The target is the bacterial co-chaperonin GroES: MFQKLRPLGNHVWVELIEKNERTQGGIFIPDSAKEKTQTATVLAVGPGKLSANSILIPMQVQVGDVVFFGKFSGVPAGDKFMILKEEDILGIVER

The starting design is an 82-residue minibinder: SNPSDKYSQAEKEEIYDKFEEEFIYFMGELGVEDTVEAKEAALDEFVRLRAKHFRESLGDEAIPYIAVLNEWRERMAKKINQ

Predicted starting complex, target first:
């Protein structure tokens, strides 16, 4: 486990939630669905992204959120872990 | 037929750019030294983890995307060796 990982910018460190062929709340996503999505728990968040004008754009996700994102997105950070950009997150499932 | 043929060349170029951006971030987080040996080792690990995550999340649907990942790996390995 990467206990010392501190995301930079607007990156988010997440732990993948295993085996979820069904959506949260029981809604079934067909296998042909274009949204190949995955859920994960946020373990850490970066400070936010600096705009071209050096204005800090703060994070919209926080530690403990369950987020859902495209399965083609993210940087691997170990077998169960990934680093995402905030813009790769499609939504917050549990807050 | 090559599984990566599911994607057009324009789509592959976008996917390659995304992999490269992710790999550069990955190397930065690991503190990879600016040597060919270190970068090649990082590339192998990145591809291994990325492919593993795709297979676990998508099963057989990952096959075409993993084929593009492997094509990108060969391109990146050439860049590292130059």
């Amino acid at each position: 486990m990467f206990q010392k990982l501190r995301p930079l910018g607007n990156h988010v460190w997440v732990e993948l939630i295993e085996k979820n062929e069904r959506t949260q709340g029981g809604i079934f996503i067909p296998d042909s669905a274009k949204e190949k999505t995955q859920t994960a728990t946020v373990l850490a968040v970066g400070p936010g992204k600096l705009s071209a004008n050096s204005i800090l754009i703060p994070m919209q996700v926080q530690v403990g959120d369950v987020v859902f994102f495209g399965k083609f997105s993210g940087v691997p950070a170990g077998d169960k872990f990934m680093i995402l950009k905030e813009e790769d997150i499609l939504g917050i499932v549990e807050r | 037929s090559n599984p990566s043929d599911k994607y057009s060349q324009a789509e592959k170029e976008e996917i390659y750019d995304k992999f490269e951006e992710e790999f550069i971030y990955f190397m930065g987080e690991l503190g990879v030294e600016d040597t060919v040996e270190a970068k090649e080792a990082a590339l192998d690990e990145f591809v291994r983890l990325r492919a593993k995550h795709f297979r676990e999340s998508l099963g057989d649907e990952a096959i075409p995307y993993i084929a593009v990942l492997n094509e990108w790996r060969e391109r990146m390995a050439k860049k590292i060796n130059q």

The site centers on the target's stretch from Lys71 to Lys85, which offers hydrophobic side chains (Phe72, Val75, Pro76, Met82) and exposed loop backbone. The binder's helix 1 lies against target Val75, while helix 2 crosses target Pro76 and hydrogen-bonds to the loops on either side. All structures here, and every shift in binding up or down, are computed predictions that no experiment has checked. Each mutant is built on the running best and compared with it, beginning with the starting design.

The first mutant pairs K52H in helix 2 with E61N in helix 3, and is computed to be unfavorable. The binder's Lys52 only grazes target Asp79, and its Glu61 has no consistent partner. The mutant cannot be placed reliably on the target, and these sparse contacts don't explain why.

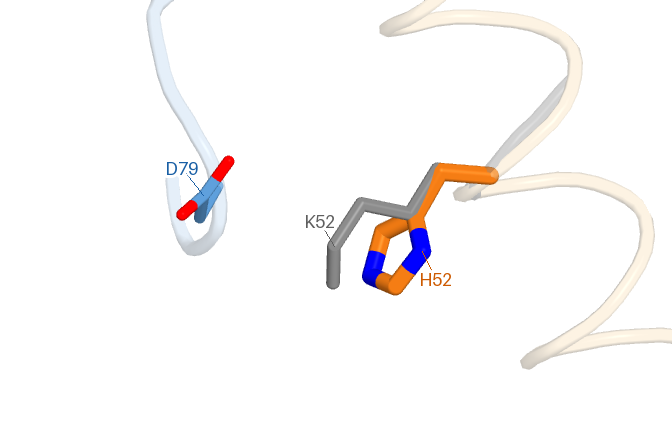
K52H near target Asp79, overlaid on the earlier pose, with the old side chain gray, the new one orange and target residues blue. Throughout, dashed lines are the polar contacts of just the one model drawn; only those that persist from model to model count as bonds in the text.

E29L with S57A leaves the modelled interface about level. In helix 1, Leu29 trades the glutamate's packing against target Ile83 for a few glancing contacts. In helix 2, Ala57 rests on target Gln38 and Lys71 as serine did and keeps the backbone hydrogen bond to that lysine, which needs no hydroxyl. Neither change is kept.

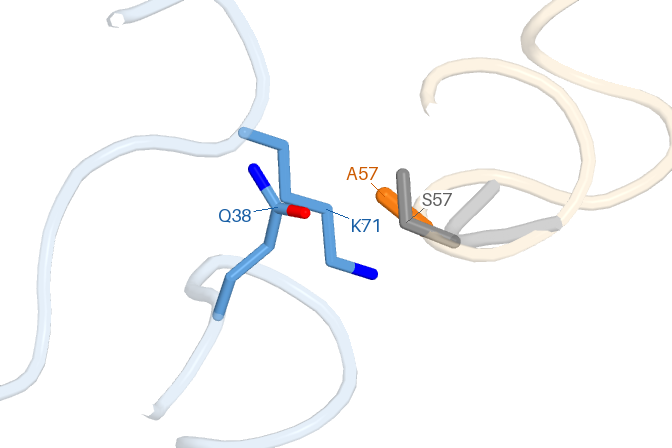
S57A beside target Gln38 and Lys71.

With F46M alone, in helix 2, the modelled interface deteriorates. The binder's Phe46 sits against target Pro76, whereas the methionine version finds no convincing placement. Aromatic rings stack well on proline, and a flexible chain may be a poor substitute.

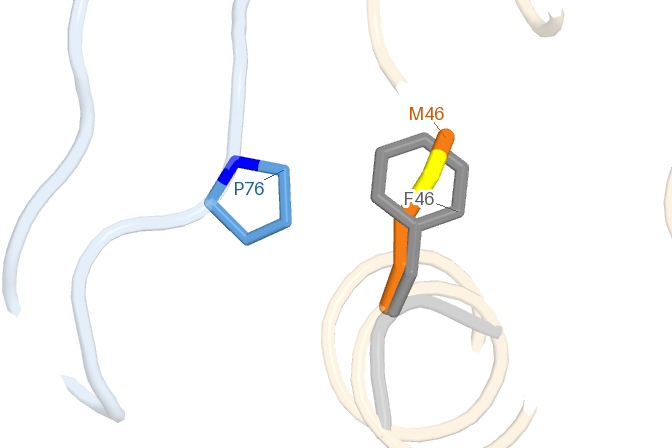
F46M overlaid on the earlier pose, with target Pro76.

L49Y, a turn along the same helix, is computed to be unfavorable. Leucine fits against target Pro76 and Gly78, and with tyrosine the binding mode becomes uncertain. There may be too little room for the ring so near the target's backbone.

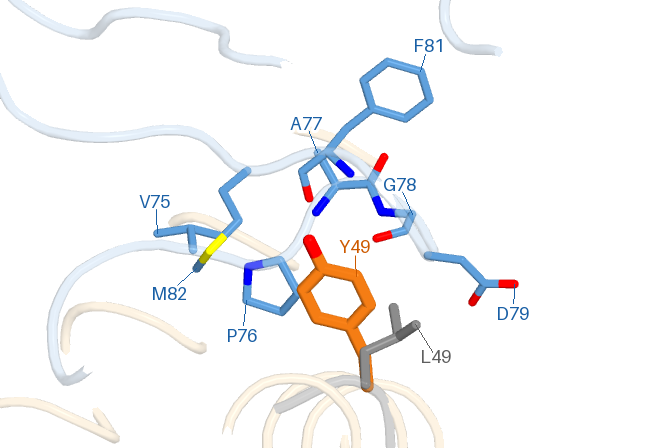
L49Y overlaid on the earlier pose, with target Pro76, Gly78, Met82 and their neighbors.

Next comes E56I in helix 2, and the modelled interface improves greatly. The glutamate had no stable partner, but Ile56 packs against target Glu18 and Lys80, and its backbone hydrogen-bonds to that of target Lys19. A likely reason is that isoleucine can lie along the carbon stems of those side chains without bringing a negative charge near target Glu18. Elsewhere, the binder's Tyr7, Ile15 and Lys18 gain contact with target Phe72, while packing on target Ile83 and a hydrogen bond to target Lys71 are lost. This mutant becomes the running best.

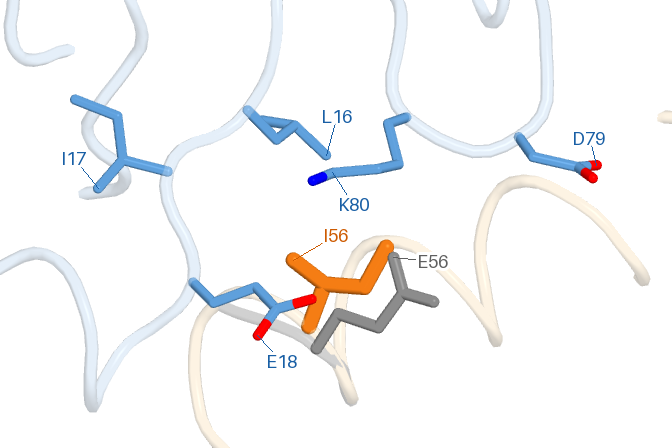
E56I with target Leu16, Glu18 and Lys80, the old binder overlaid on the new pose.

The combination of E29M and R50K is computed to be favorable. The binder's Glu29 is by now unengaged, whereas Met29 reaches target Phe2, a natural partner for methionine. In helix 2, Arg50 hydrogen-bonds to the backbone of target Lys71 and Ser73. Lys50 bonds to that of target Phe72 and Gly74 instead, staying on target Pro76 but leaving Met82. Either change could be responsible, and both carry forward.

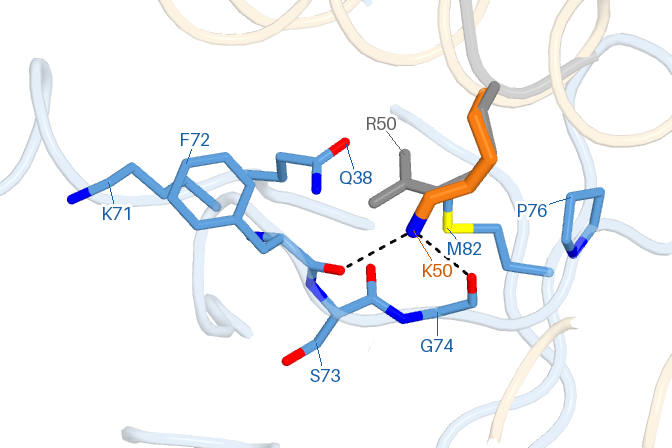
R50K beside the target's Lys71 to Gly74 loop, Pro76 and Met82.

H53N and L58W, both in helix 2, are computed to be roughly neutral together. Asn53 preserves the histidine's hydrogen bonds to the backbone of target Gly78 and Asp79 but loses target Pro76. Trp58 settles on target Thr37 and Lys71, where leucine made only faint contact. Gains and losses may cancel, and the running best stands.

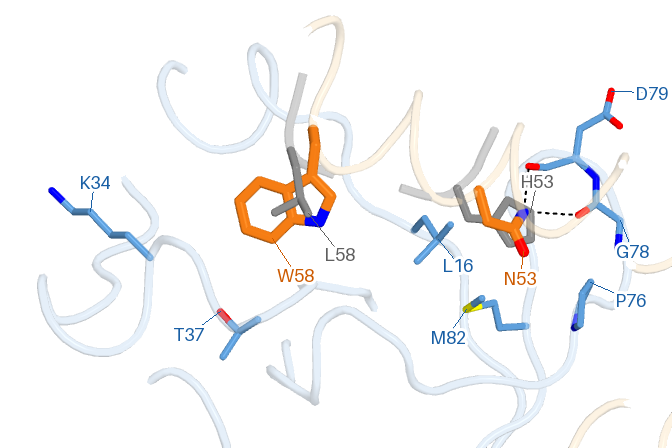
H53N and L58W with target Leu16, Thr37, Pro76, Gly78 and Asp79.

With E22Y and I56E, the modelled interface deteriorates sharply. In helix 1, Tyr22 keeps the glutamate's packing but drops its hydrogen bond to the backbone of target Gly74. Glu56 retains the backbone bond to target Lys19 yet puts a negative charge beside target Glu18. That repulsion fits the earlier result for E56I alone, though the tyrosine may share the blame.

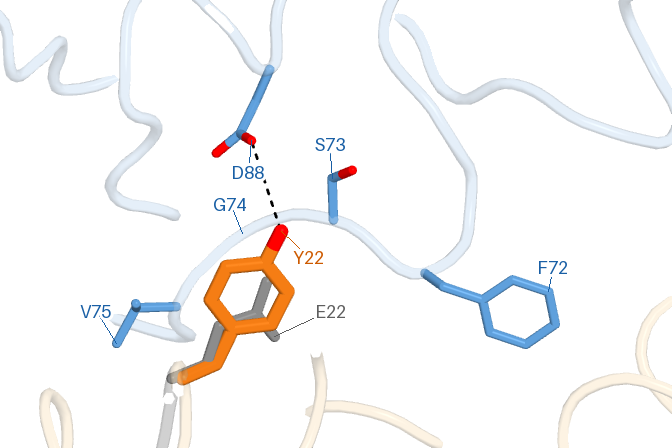
E22Y with target Ser73, Gly74, Val75 and Asp88.

K50L plus F54W, both in helix 2, is computed to be strongly unfavorable. Leu50 still touches target Pro76, but its side chain cannot donate the lysine's hydrogen bonds to the backbone of target Phe72 and Gly74. Trp54 stays on target Phe72 and adds packing and a hydrogen bond to target Lys71. The lost lysine bonds look like the costlier part, although the bulkier ring is not tested separately.

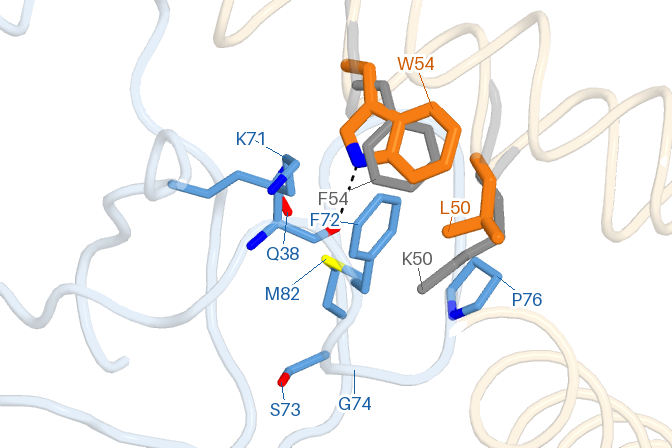
K50L and F54W with target Lys71, Phe72, Gly74 and Pro76.

When E22Q and L58F go in together, the modelled interface improves. Gln22 hydrogen-bonds to the backbone of target Phe72 in place of Gly74, and its amide can donate a hydrogen where a carboxylate cannot. The binder's Leu58 merely brushed the surface, but Phe58 lies across target Lys36, Thr37, Gln38 and Lys71, plausibly because the ring reaches farther. Both changes join the running best, despite a lost salt bridge from binder Lys18 to target Asp88.

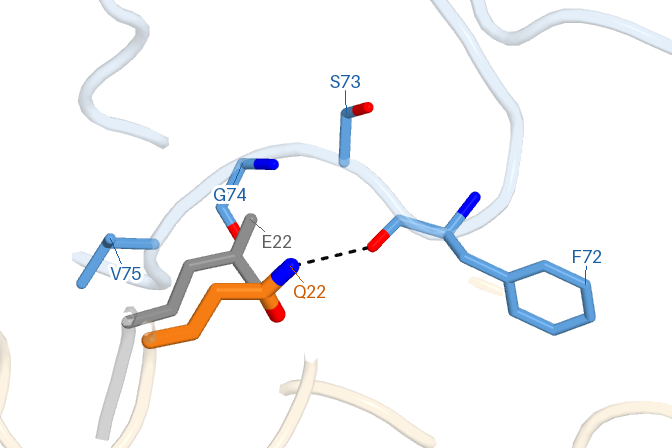
E22Q against target Phe72, Ser73, Gly74 and Val75.

F19D and Q22D put two aspartates in helix 1, and the result is computed to be unfavorable. The binder's Phe19 leaned on target Phe72, a contact Asp19 gives up. The shorter Asp22 loses the hydrogen bond and touches only target Val75. Small charged groups seem poorly suited to this partly hydrophobic patch.

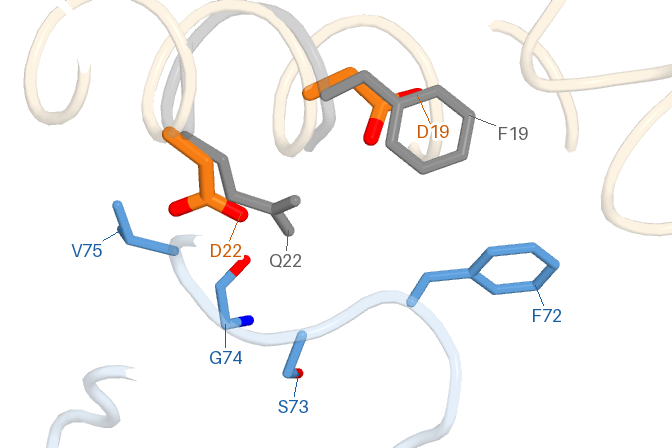
Q22D and F19D with the target's Phe72 to Val75 segment.

Y7W with S57E makes little difference to the modelled interface. Trp7, in a binder loop, covers target Phe72 as tyrosine did. Glu57 swaps the serine's hydrogen bond to target Gln38 for a salt bridge with target Arg22 and a bond to the backbone of target Thr39, while binder Ile56 slips off target Lys80. The added contacts bring no clear predicted gain, so neither change stays.

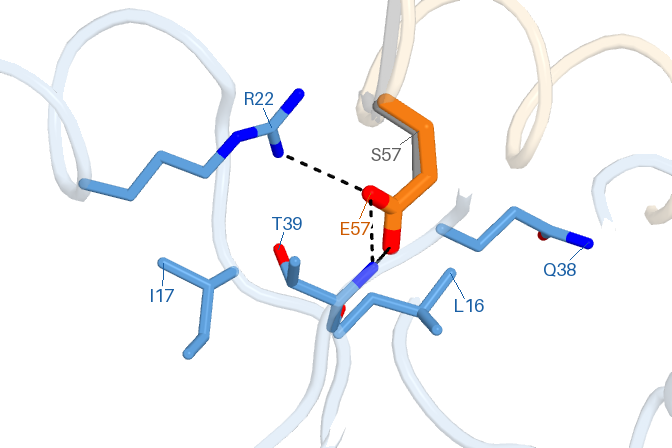
S57E with target Arg22, Gln38 and Thr39.

The mutant carrying F26L and H53R is computed to be highly unfavorable. In helix 1, Phe26 spans target Met1, Val75 and Pro76, while Leu26 reaches only the valine. Arg53 keeps the histidine's contacts and adds a bond to the backbone of target Phe81, but the binder's Arg48 loses its salt bridge to target Asp79. Thinner packing, disturbance by the long arginine, or both could be at work.

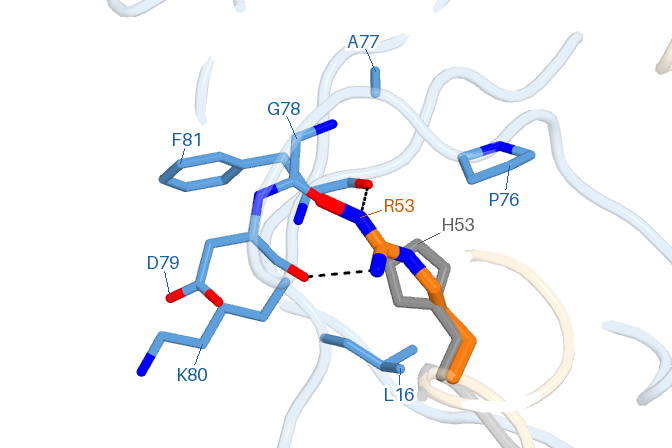
H53R with target Leu16 and the Pro76 to Phe81 segment.

The modelled interface with F46L and I56D deteriorates. Leu46 maintains the phenylalanine's contact with target Pro76, though binder Phe26 loses its own. Asp56 gives up target Lys80 and sets a like charge next to target Glu18. This echoes glutamate at that position, but losing the ring at 46 may also matter.

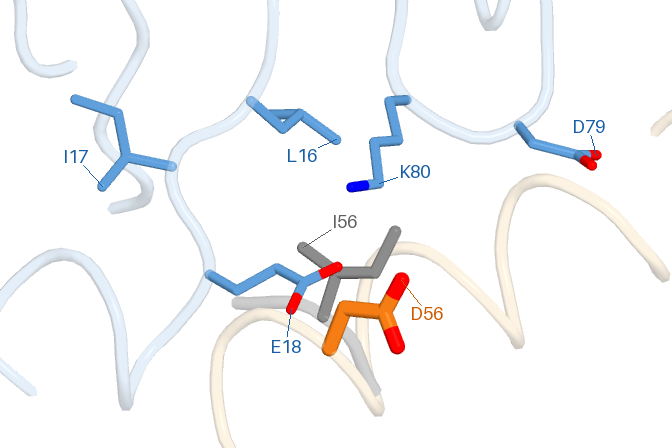
I56D with target Leu16, Glu18 and Lys80.

Q22I and M29V, both in helix 1, are computed to be unfavorable as a pair. Ile22 still rests on target Gly74 and Val75 but has no amide to bond to the loop. Val29 loses the methionine's contacts with target Phe2 and Ala77, presumably because it is too short.

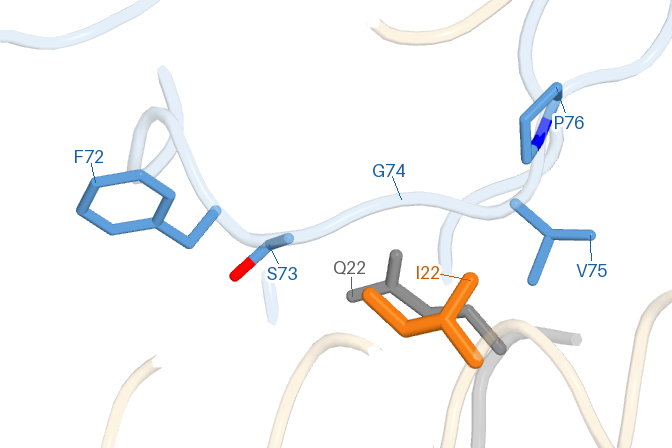
Q22I with the target's Phe72 to Pro76 segment.

With Q22M and K50N, the modelled interface deteriorates severely. Met22 touches target Phe72 without the glutamine's hydrogen bond. Asn50 loses the lysine's bond to target Gly74 and scarcely reaches target Pro76. Both positions let go of the same loop backbone, which may explain the size of the drop.

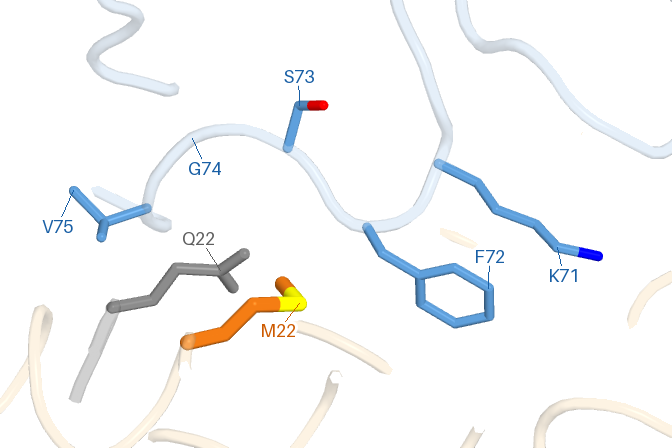
Q22M with the target's Lys71 to Val75 segment.

The overall best design carries E22Q, E29M, R50K, E56I and L58F, and its predicted binding is far better than the starting design's, with a confidently modelled interface: SNPSDKYSQAEKEEIYDKFEEQFIYFMGMLGVEDTVEAKEAALDEFVRLKAKHFRISFGDEAIPYIAVLNEWRERMAKKINQ

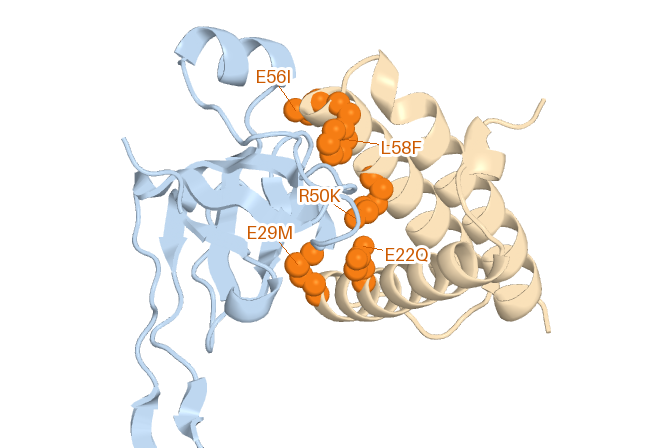
The whole final complex, with the target pale blue, the binder pale orange and side chains that differ from the start as orange spheres.

Against this face of GroES, the predictions favor hydrophobic packing around target Phe72 and Pro76, pinned by hydrogen bonds to the nearby backbone. The binder's Tyr7, Ile15, Phe19, Phe54 and Tyr65 surround the phenylalanine, while its Phe26, Phe46 and Leu49 cover the proline. The pins are polar side chains with enough reach: glutamine at binder position 22, lysine at 50 and histidine at 53. At the edges, isoleucine at 56 has the clearest support, since it is tested alone. Methionine at 29 and phenylalanine at 58 extend the packing, though each arrives with another change.

The predictions argue against an acid at binder position 56, next to target Glu18, and against methionine at 46 or tyrosine at 49. Paired changes suggest, less directly, avoiding side chains at 22 and 50 that are too short or too nonpolar to bond to the loop, and keeping large hydrophobic residues at 19, 26 and 29.